Student: The target is a response regulator transcription factor from a Chloroflexota bacterium, possibly just one domain: MTVWCHTHSHIIQRHAIVPRRSRTDGLTGREVEILRRVTSGLTNRQLAEELGVSTRTIDAHLRSVYAKLGVKSRSAATRYAIEHHLV

The starting binder is a nanobody: EVQLVESGGGLVQPGGSLTLSCAASGFTVSSLDMAWYRQAPGKKRELVAYIFTDGYTGYMKSVKGRFTISRDNAKNSVYLQMNSLRAEDTAVYYCAAMDNPRDENYWGQGTLVTVSS

Predicted structure:
């Protein structure tokens, strides 16, 4: 089995007019990186240090990620990441 | 105020079992999402298992089917039942509680699990 086939949810989106949930759910590459680090237990300060940005910037990214996933917290985002094999 | 104290770690042979306990104080374990993380020597800390306030549980693929997280509200504790242990499960195991309003974790000091023949 190829993991590549399971990551082609974008092909389905490109062929469909009606938006659907995908494995990335509209997250940018940066937002996927942030989500993975959040699930490994990094604080916002540690995340800011690793990505070379301010904690305010991290807060903004997290708000965007949470909105795109339809979740309201770090725990809910972690649950989403586990269930959708993003970690 | 918030404290998490892990216990139950030790030396066990491959294929063996251990139960880890996390005694909480300063909050009710059912009021926060709780998790077990682990950190092996020379590696980053990684998520092992989560238990959410609604009772839903989640597991990393490497432990699914072998580990079970549970909560005992009467004892204000969270547990990790570890079965079919492997050498790669050797790590310090940490209990964590998520403070969702502050978007940060409270951490215990950890308990060492060593799986070796």
């Amino acid at each position: 089995m190829t993991v590549w086939c399971h990551t082609h949810s974008h092909i389905i989106q490109r062929h469909a007019i009606v938006p659907r949930r995908s494995r990335t759910d509209g997250l940018t590459g940066r937002e996927v990186e942030i989500l993975r680090r959040v699930t490994s237990g990094l604080t916002n300060r540690q995340l800011a240090e690793e990505l070379g940005v301010s904690t305010r910037t991290i807060d903004a990214h997290l708000r965007s990620v949470y909105a795109k996933l339809g979740v309201k917290s770090r725990s809910a985002a972690t649950r989403y990441a586990i269930e959708h094999h993003l970690v | 105020e918030v404290q998490l104290v892990e216990s139950g770690g030790g030396l066990v042979q491959p294929g063996g079992s251990l139960t880890l306990s996390c005694a909480a104080s300063g909050f009710t374990v059912s009021s926060l999402d709780m998790a077990w993380y682990r950190q092996a020597p020379g590696k980053k800390r990684e998520l092992v298992a989560y238990i959410f306030t609604d009772g839903y549980t989640g597991y990393m693929k490497s432990v699914k089917g072998r580990f079970t997280i549970s909560r005992d509200n009467a004892k204000n504790s969270v547990y990790l039942q570890m079965n079919s242990l492997r050498a790669e499960d050797t790590a310090v195991y940490y209990c964590a509680a998520m403070d969702n309003p502050r978007d940060e974790n409270y951490w215990g000091q950890g308990t060492l699990v060593t799986v070796s023949s």

Where do they meet?

Tutor: Every structure and effect here is computed, not measured. Numbering is sequential along each chain, and residues are the binder's unless I call them the target's.

The site is largely helical. In CDR2, Y50, F52 and Y56 lie along target S75, T78, R79 and E83, and D54 forms a salt bridge with target R79. CDR1's D33 hydrogen-bonds to target S75, and CDR3's D103 to target Y66 and the R74 backbone. Framework residues Y37, L47 and M60 also make contact.

Student: Each round builds on the best design so far. Evaluate T28S: better binder, worse, or equivalent?

Tutor: Equivalent, by prediction. Neither side chain at this CDR1 position steadily touches the target. T28 stays.

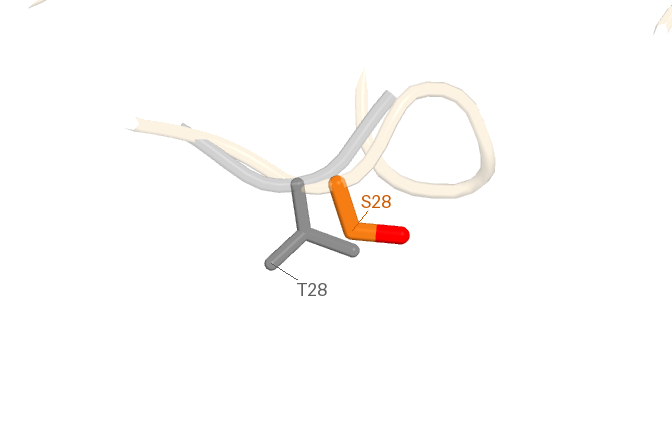
T28S is shown with no target residue near enough to draw; close-ups use gray for old side chains, orange for new and blue for the target. Only one of the repeated predictions is pictured each time, with dashes for its possible hydrogen bonds; a bond that most other predictions lack is treated as absent in the text.

Student: Would you expect D33R, Y50F and D103Y to loosen the binder's hold?

Tutor: Yes, the predicted hold loosens greatly. Both hydrogen-bonding aspartates are gone, but the variant cannot be placed reliably, and no single replacement can be blamed.

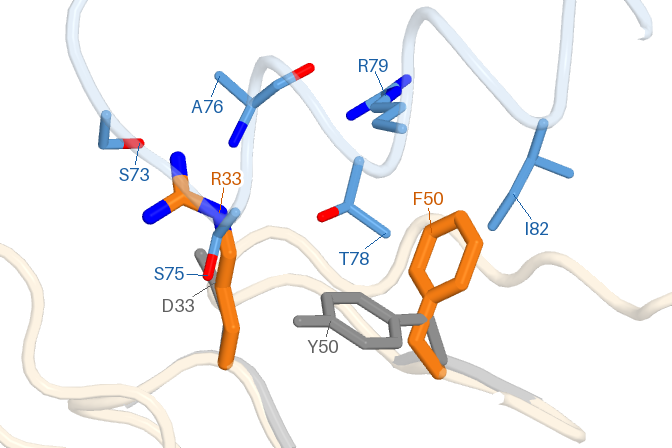
D33R and Y50F are overlaid on the earlier pose, near target S75, T78 and I82.

Student: Is the variant with D103W alone a weaker or stronger partner?

Tutor: Far weaker, the prediction says, and its position is uncertain. Tryptophan's bulk probably fits poorly where aspartate bonds to target Y66 and R74.

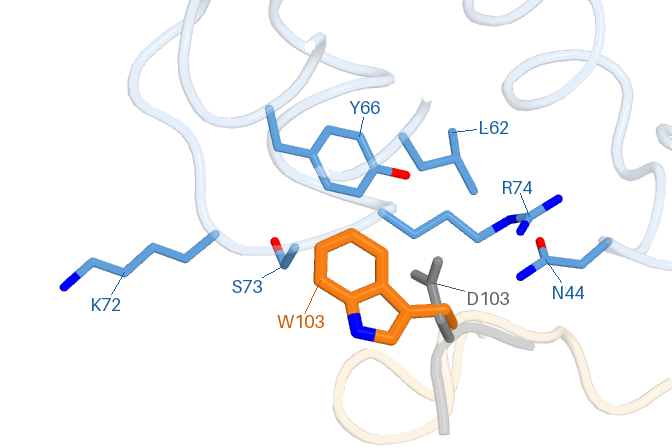
D103W is shown with target N44, Y66 and R74.

Student: Following F52M, Y56S and Y59R, how does binding compare?

Tutor: It is predicted to be comparable, so none is kept. M52 still lies against target R79, and S56 hydrogen-bonds to that arginine instead of target E83, perhaps an even trade. Position 59 only grazes target I82 either way.

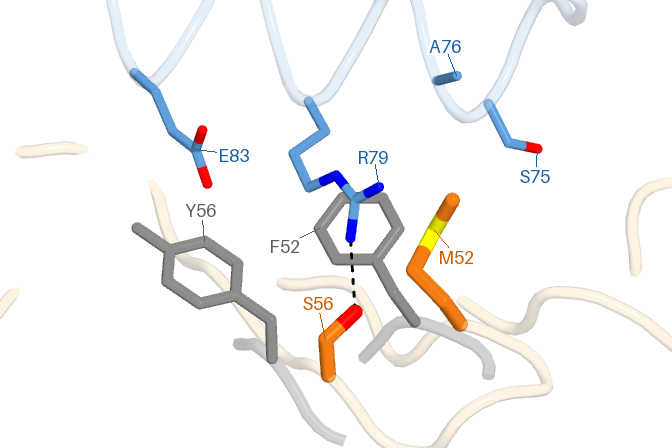
F52M and Y56S appear beside target S75, R79 and E83.

Student: Evaluate D33A, D54E and D103P: better, worse, or equivalent?

Tutor: Far worse in predicted binding. Alanine and proline cannot make the aspartates' side-chain hydrogen bonds, and glutamate lengthens the partner of target R79. With no dependable structure, the cause stays open.

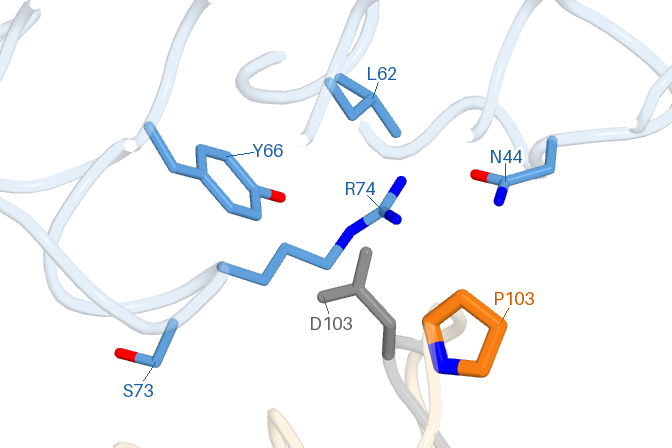
D103P is drawn with target Y66 and R74.

Student: Would Y50M, Y56K and Y59N loosen the hold?

Tutor: No, the modelled hold tightens, and all three carry forward. M50 keeps contact with target T78 and trades target S75 for the hydrophobic I82, which may suit methionine. K56 loses target E83 and sits near the like-charged target R79, while N59 stays peripheral, so the contacts explain the gain only partly.

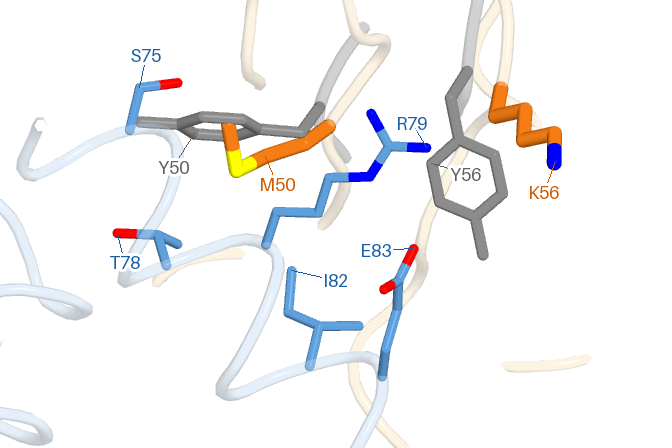
Y50M and Y56K are shown with target T78, R79, I82 and E83.

Student: Is the D103R variant a weaker or stronger partner?

Tutor: Weaker, as computed. Arginine loses the bonds to target Y66 and R74 and merely brushes target N44 and D59, while L47 and M50 leave target I82. A long, positive side chain seems ill suited beside target R74.

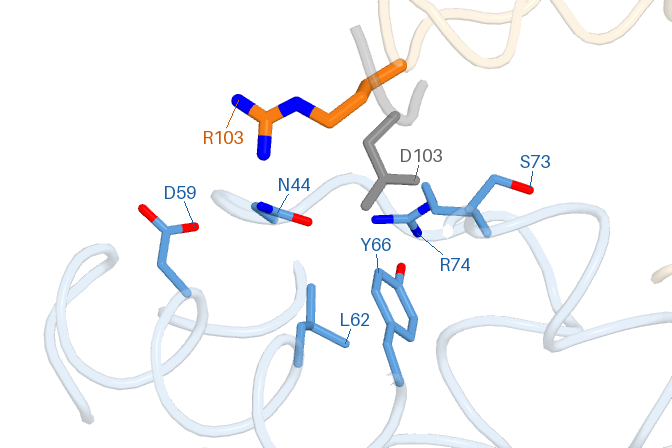
D103R appears among target N44, D59, Y66 and R74.

Student: Following F52D, how does it compare with the best design so far?

Tutor: It is predicted to bind worse. D52 gains a salt bridge to target R79, but the binder shifts, D54 loses its own bridge, and D103 loses its bonds to target Y66 and the R74 backbone. The new pairing apparently displaces the old one.

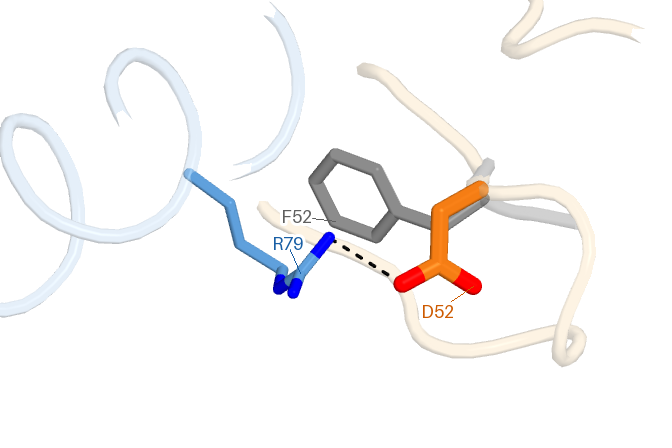
F52D is shown at target R79, with the old binder overlaid on the new pose.

Student: Evaluate D33S, N100H and D103S.

Tutor: Equivalent in the prediction, so they are not kept. All three positions largely lose contact, but D99 picks up hydrogen bonds to target S73 and S75. That may compensate, so D103 is not indispensable in every setting.

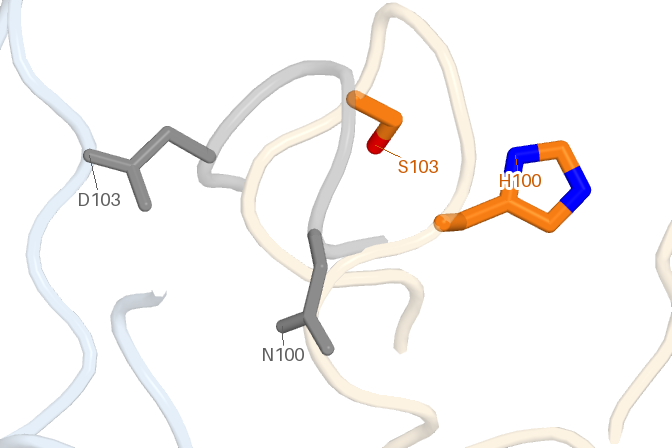
D103S and N100H are shown with the old binder overlaid on the new pose and no target residue in range.

Student: Would you expect M98F to loosen the hold?

Tutor: No, it is predicted to tighten it, and F98 is kept. Methionine at this CDR3 position rests on target S75, whereas the ring also reaches target R74, and N100 gains a hydrogen bond to target S75. A broad, rigid side chain plausibly fills the space better.

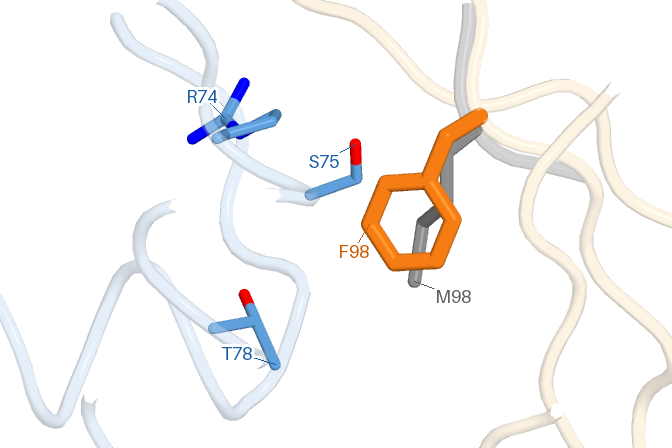
M98F appears beside target R74, S75 and T78.

Student: Do F52Q, D54W and N100L make a weaker or stronger partner?

Tutor: A much weaker one, by prediction, with no trustworthy placement. They remove the ring and the negative charge at target R79, plus the amide near target S75. Any of these could matter.

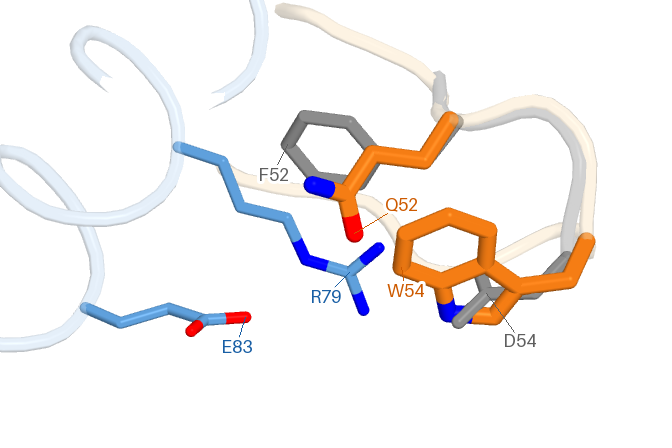
F52Q and D54W are overlaid on the earlier pose, near target R79 and E83.

Student: Following K56Y, how does binding compare?

Tutor: Comparably, as modelled, so K56 stays. Tyrosine removes the like-charge pairing and lies against target R79 and E83, but D103 loses a bond to the target R74 backbone, possibly offsetting that.

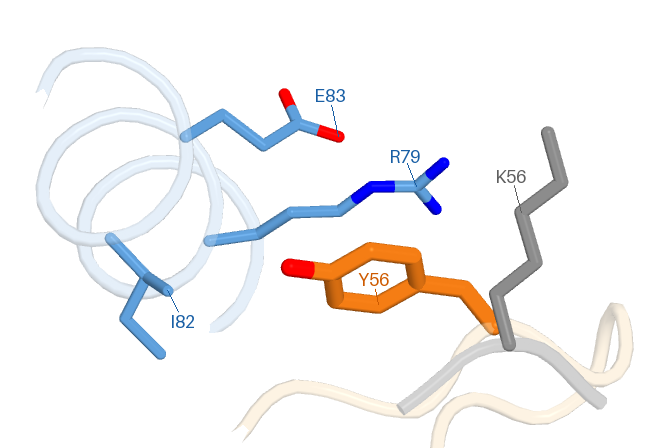
K56Y is drawn with target R79, I82 and E83.

Student: Evaluate M50Y, G58A and P101D: better, worse, or equivalent?

Tutor: A better predicted binder, and all three carry forward. Y50 touches target T78 and I82 as methionine does, A58 adds a methyl group against target I82, and D101 makes no lasting contact. The binder shifts, bringing M60 onto target I82 and moving F98 from target R74 to G41. Fuller hydrophobic cover may help, though no replacement is isolated.

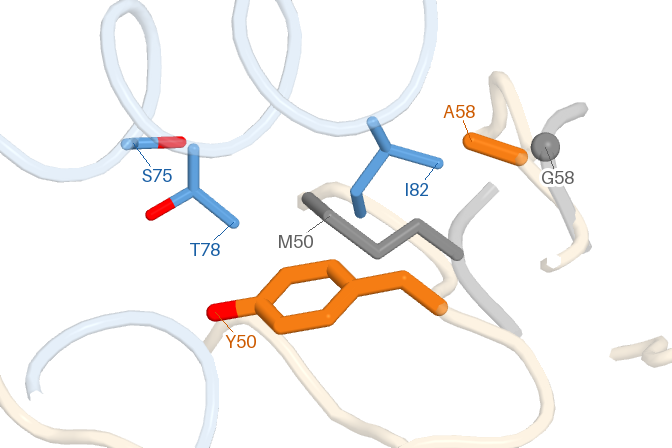
M50Y and G58A are shown with target S75, T78 and I82.

Student: Would Y50T, F98Q and N100T loosen the hold?

Tutor: Yes, sharply, in the prediction. T50 hardly reaches target I82, Q98 leaves target G41 for S73 and S75, and T100 loses target R74. The binder moves, and Y37 loses its bond to the target T39 backbone. New polar contacts apparently cannot replace the lost packing.

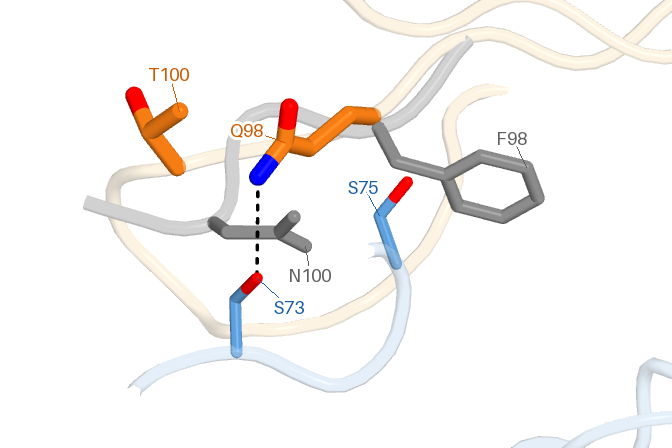
F98Q and N100T appear near target S73 and S75, with the old binder overlaid on the new pose.

Student: Is the variant with K56E, D103I and N105T weaker or stronger?

Tutor: Far weaker, as computed. In the best design so far, D103 now bonds to the target backbone at N44 and R45, which isoleucine's side chain cannot do. T105 keeps the bond to target G41 but loses target T43 and Q46. These losses seem to outweigh E56's new salt bridge with target R79.

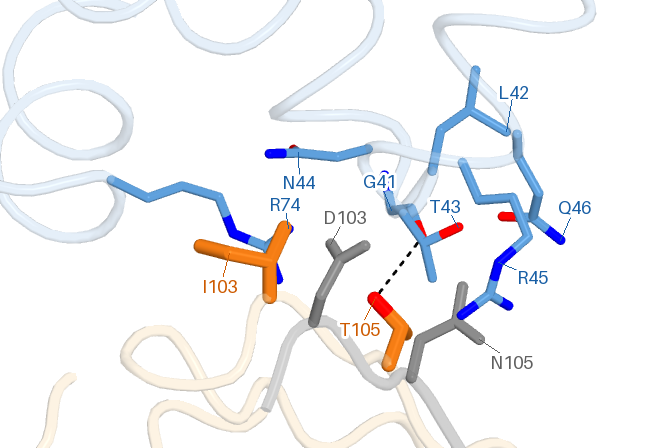
D103I and N105T are drawn with target G41, T43, N44, R45 and Q46.

Student: Following F52Y, D103Q and E104Q, how does binding compare?

Tutor: It is predicted to be much worse. Position 52 gains a hydroxyl near target T78 and R79, D103 gives way to a longer, neutral side chain, and E104, which only skims target T43, loses its charge. The complex is too uncertain to say which matters.

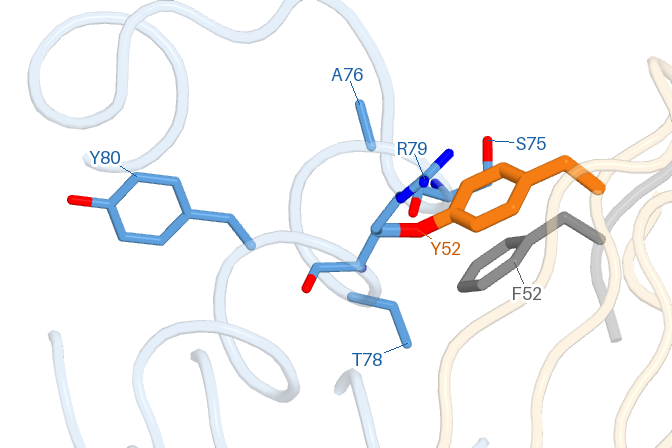
F52Y appears among target S75, T78 and R79.

Student: Evaluate D33T, Y50S and F52Y.

Tutor: A far worse binder, by prediction. T33 keeps the bond to target S75, but S50 gives up the packing on target T78 and I82. Y52 trades target T78 for S75, and N105 loses its bond to target Q46. Shrinking position 50 is a plausible cause, though not an isolated one.

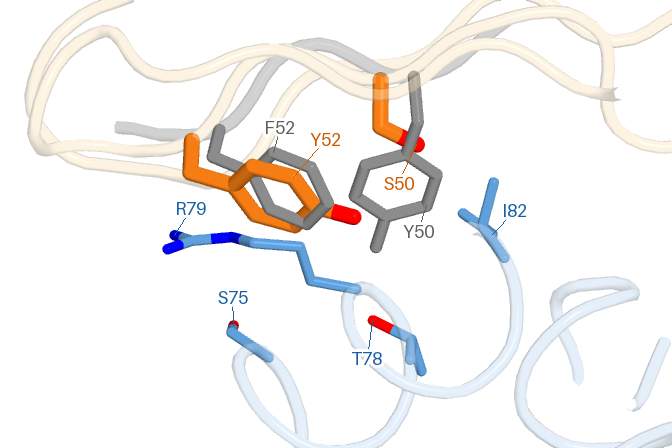
F52Y and Y50S are shown with target S75, T78, R79 and I82.

Student: Which design is best overall?

Tutor: The one carrying Y56K, G58A, Y59N, M98F and P101D, with position 50 back at tyrosine. It is predicted to bind far better than the start, through a confidently modelled interface: EVQLVESGGGLVQPGGSLTLSCAASGFTVSSLDMAWYRQAPGKKRELVAYIFTDGKTANMKSVKGRFTISRDNAKNSVYLQMNSLRAEDTAVYYCAAFDNDRDENYWGQGTLVTVSS

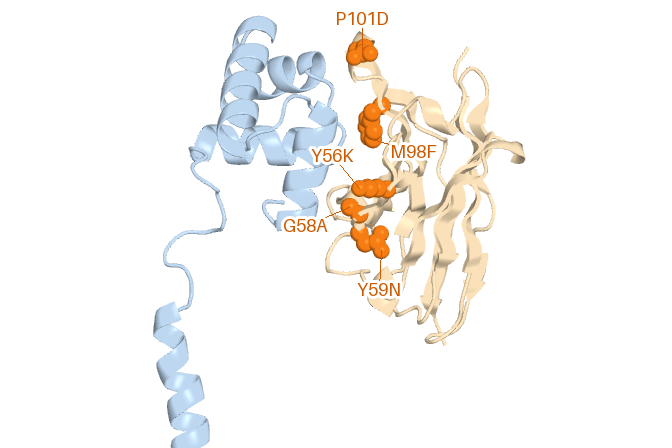
The final complex shows the target in pale blue, the binder in pale orange and the side chains that differ from the start as orange spheres.

Student: What does this target want from a binder?

Tutor: The predictions favor hydrophobic cover over target T78 and I82, with tyrosine or methionine at 50, supported by L47, A58 and M60. At target R79 they favor a nonpolar side chain at 52 beside the D54 salt bridge, while position 56 is tolerant. Phenylalanine at 98 is the one gain shown by a single replacement. Hydrogen bonds complete the interface: D33 to target S75, Y37 to target T39, D103 to target N44 and R45, and N105 to target G41 and Q46.

They disfavor large replacements at 103, aspartate at 52 and, judging only from combined replacements, small polar residues at 50. They also argue against gaining a salt bridge at the cost of existing hydrogen bonds and packing.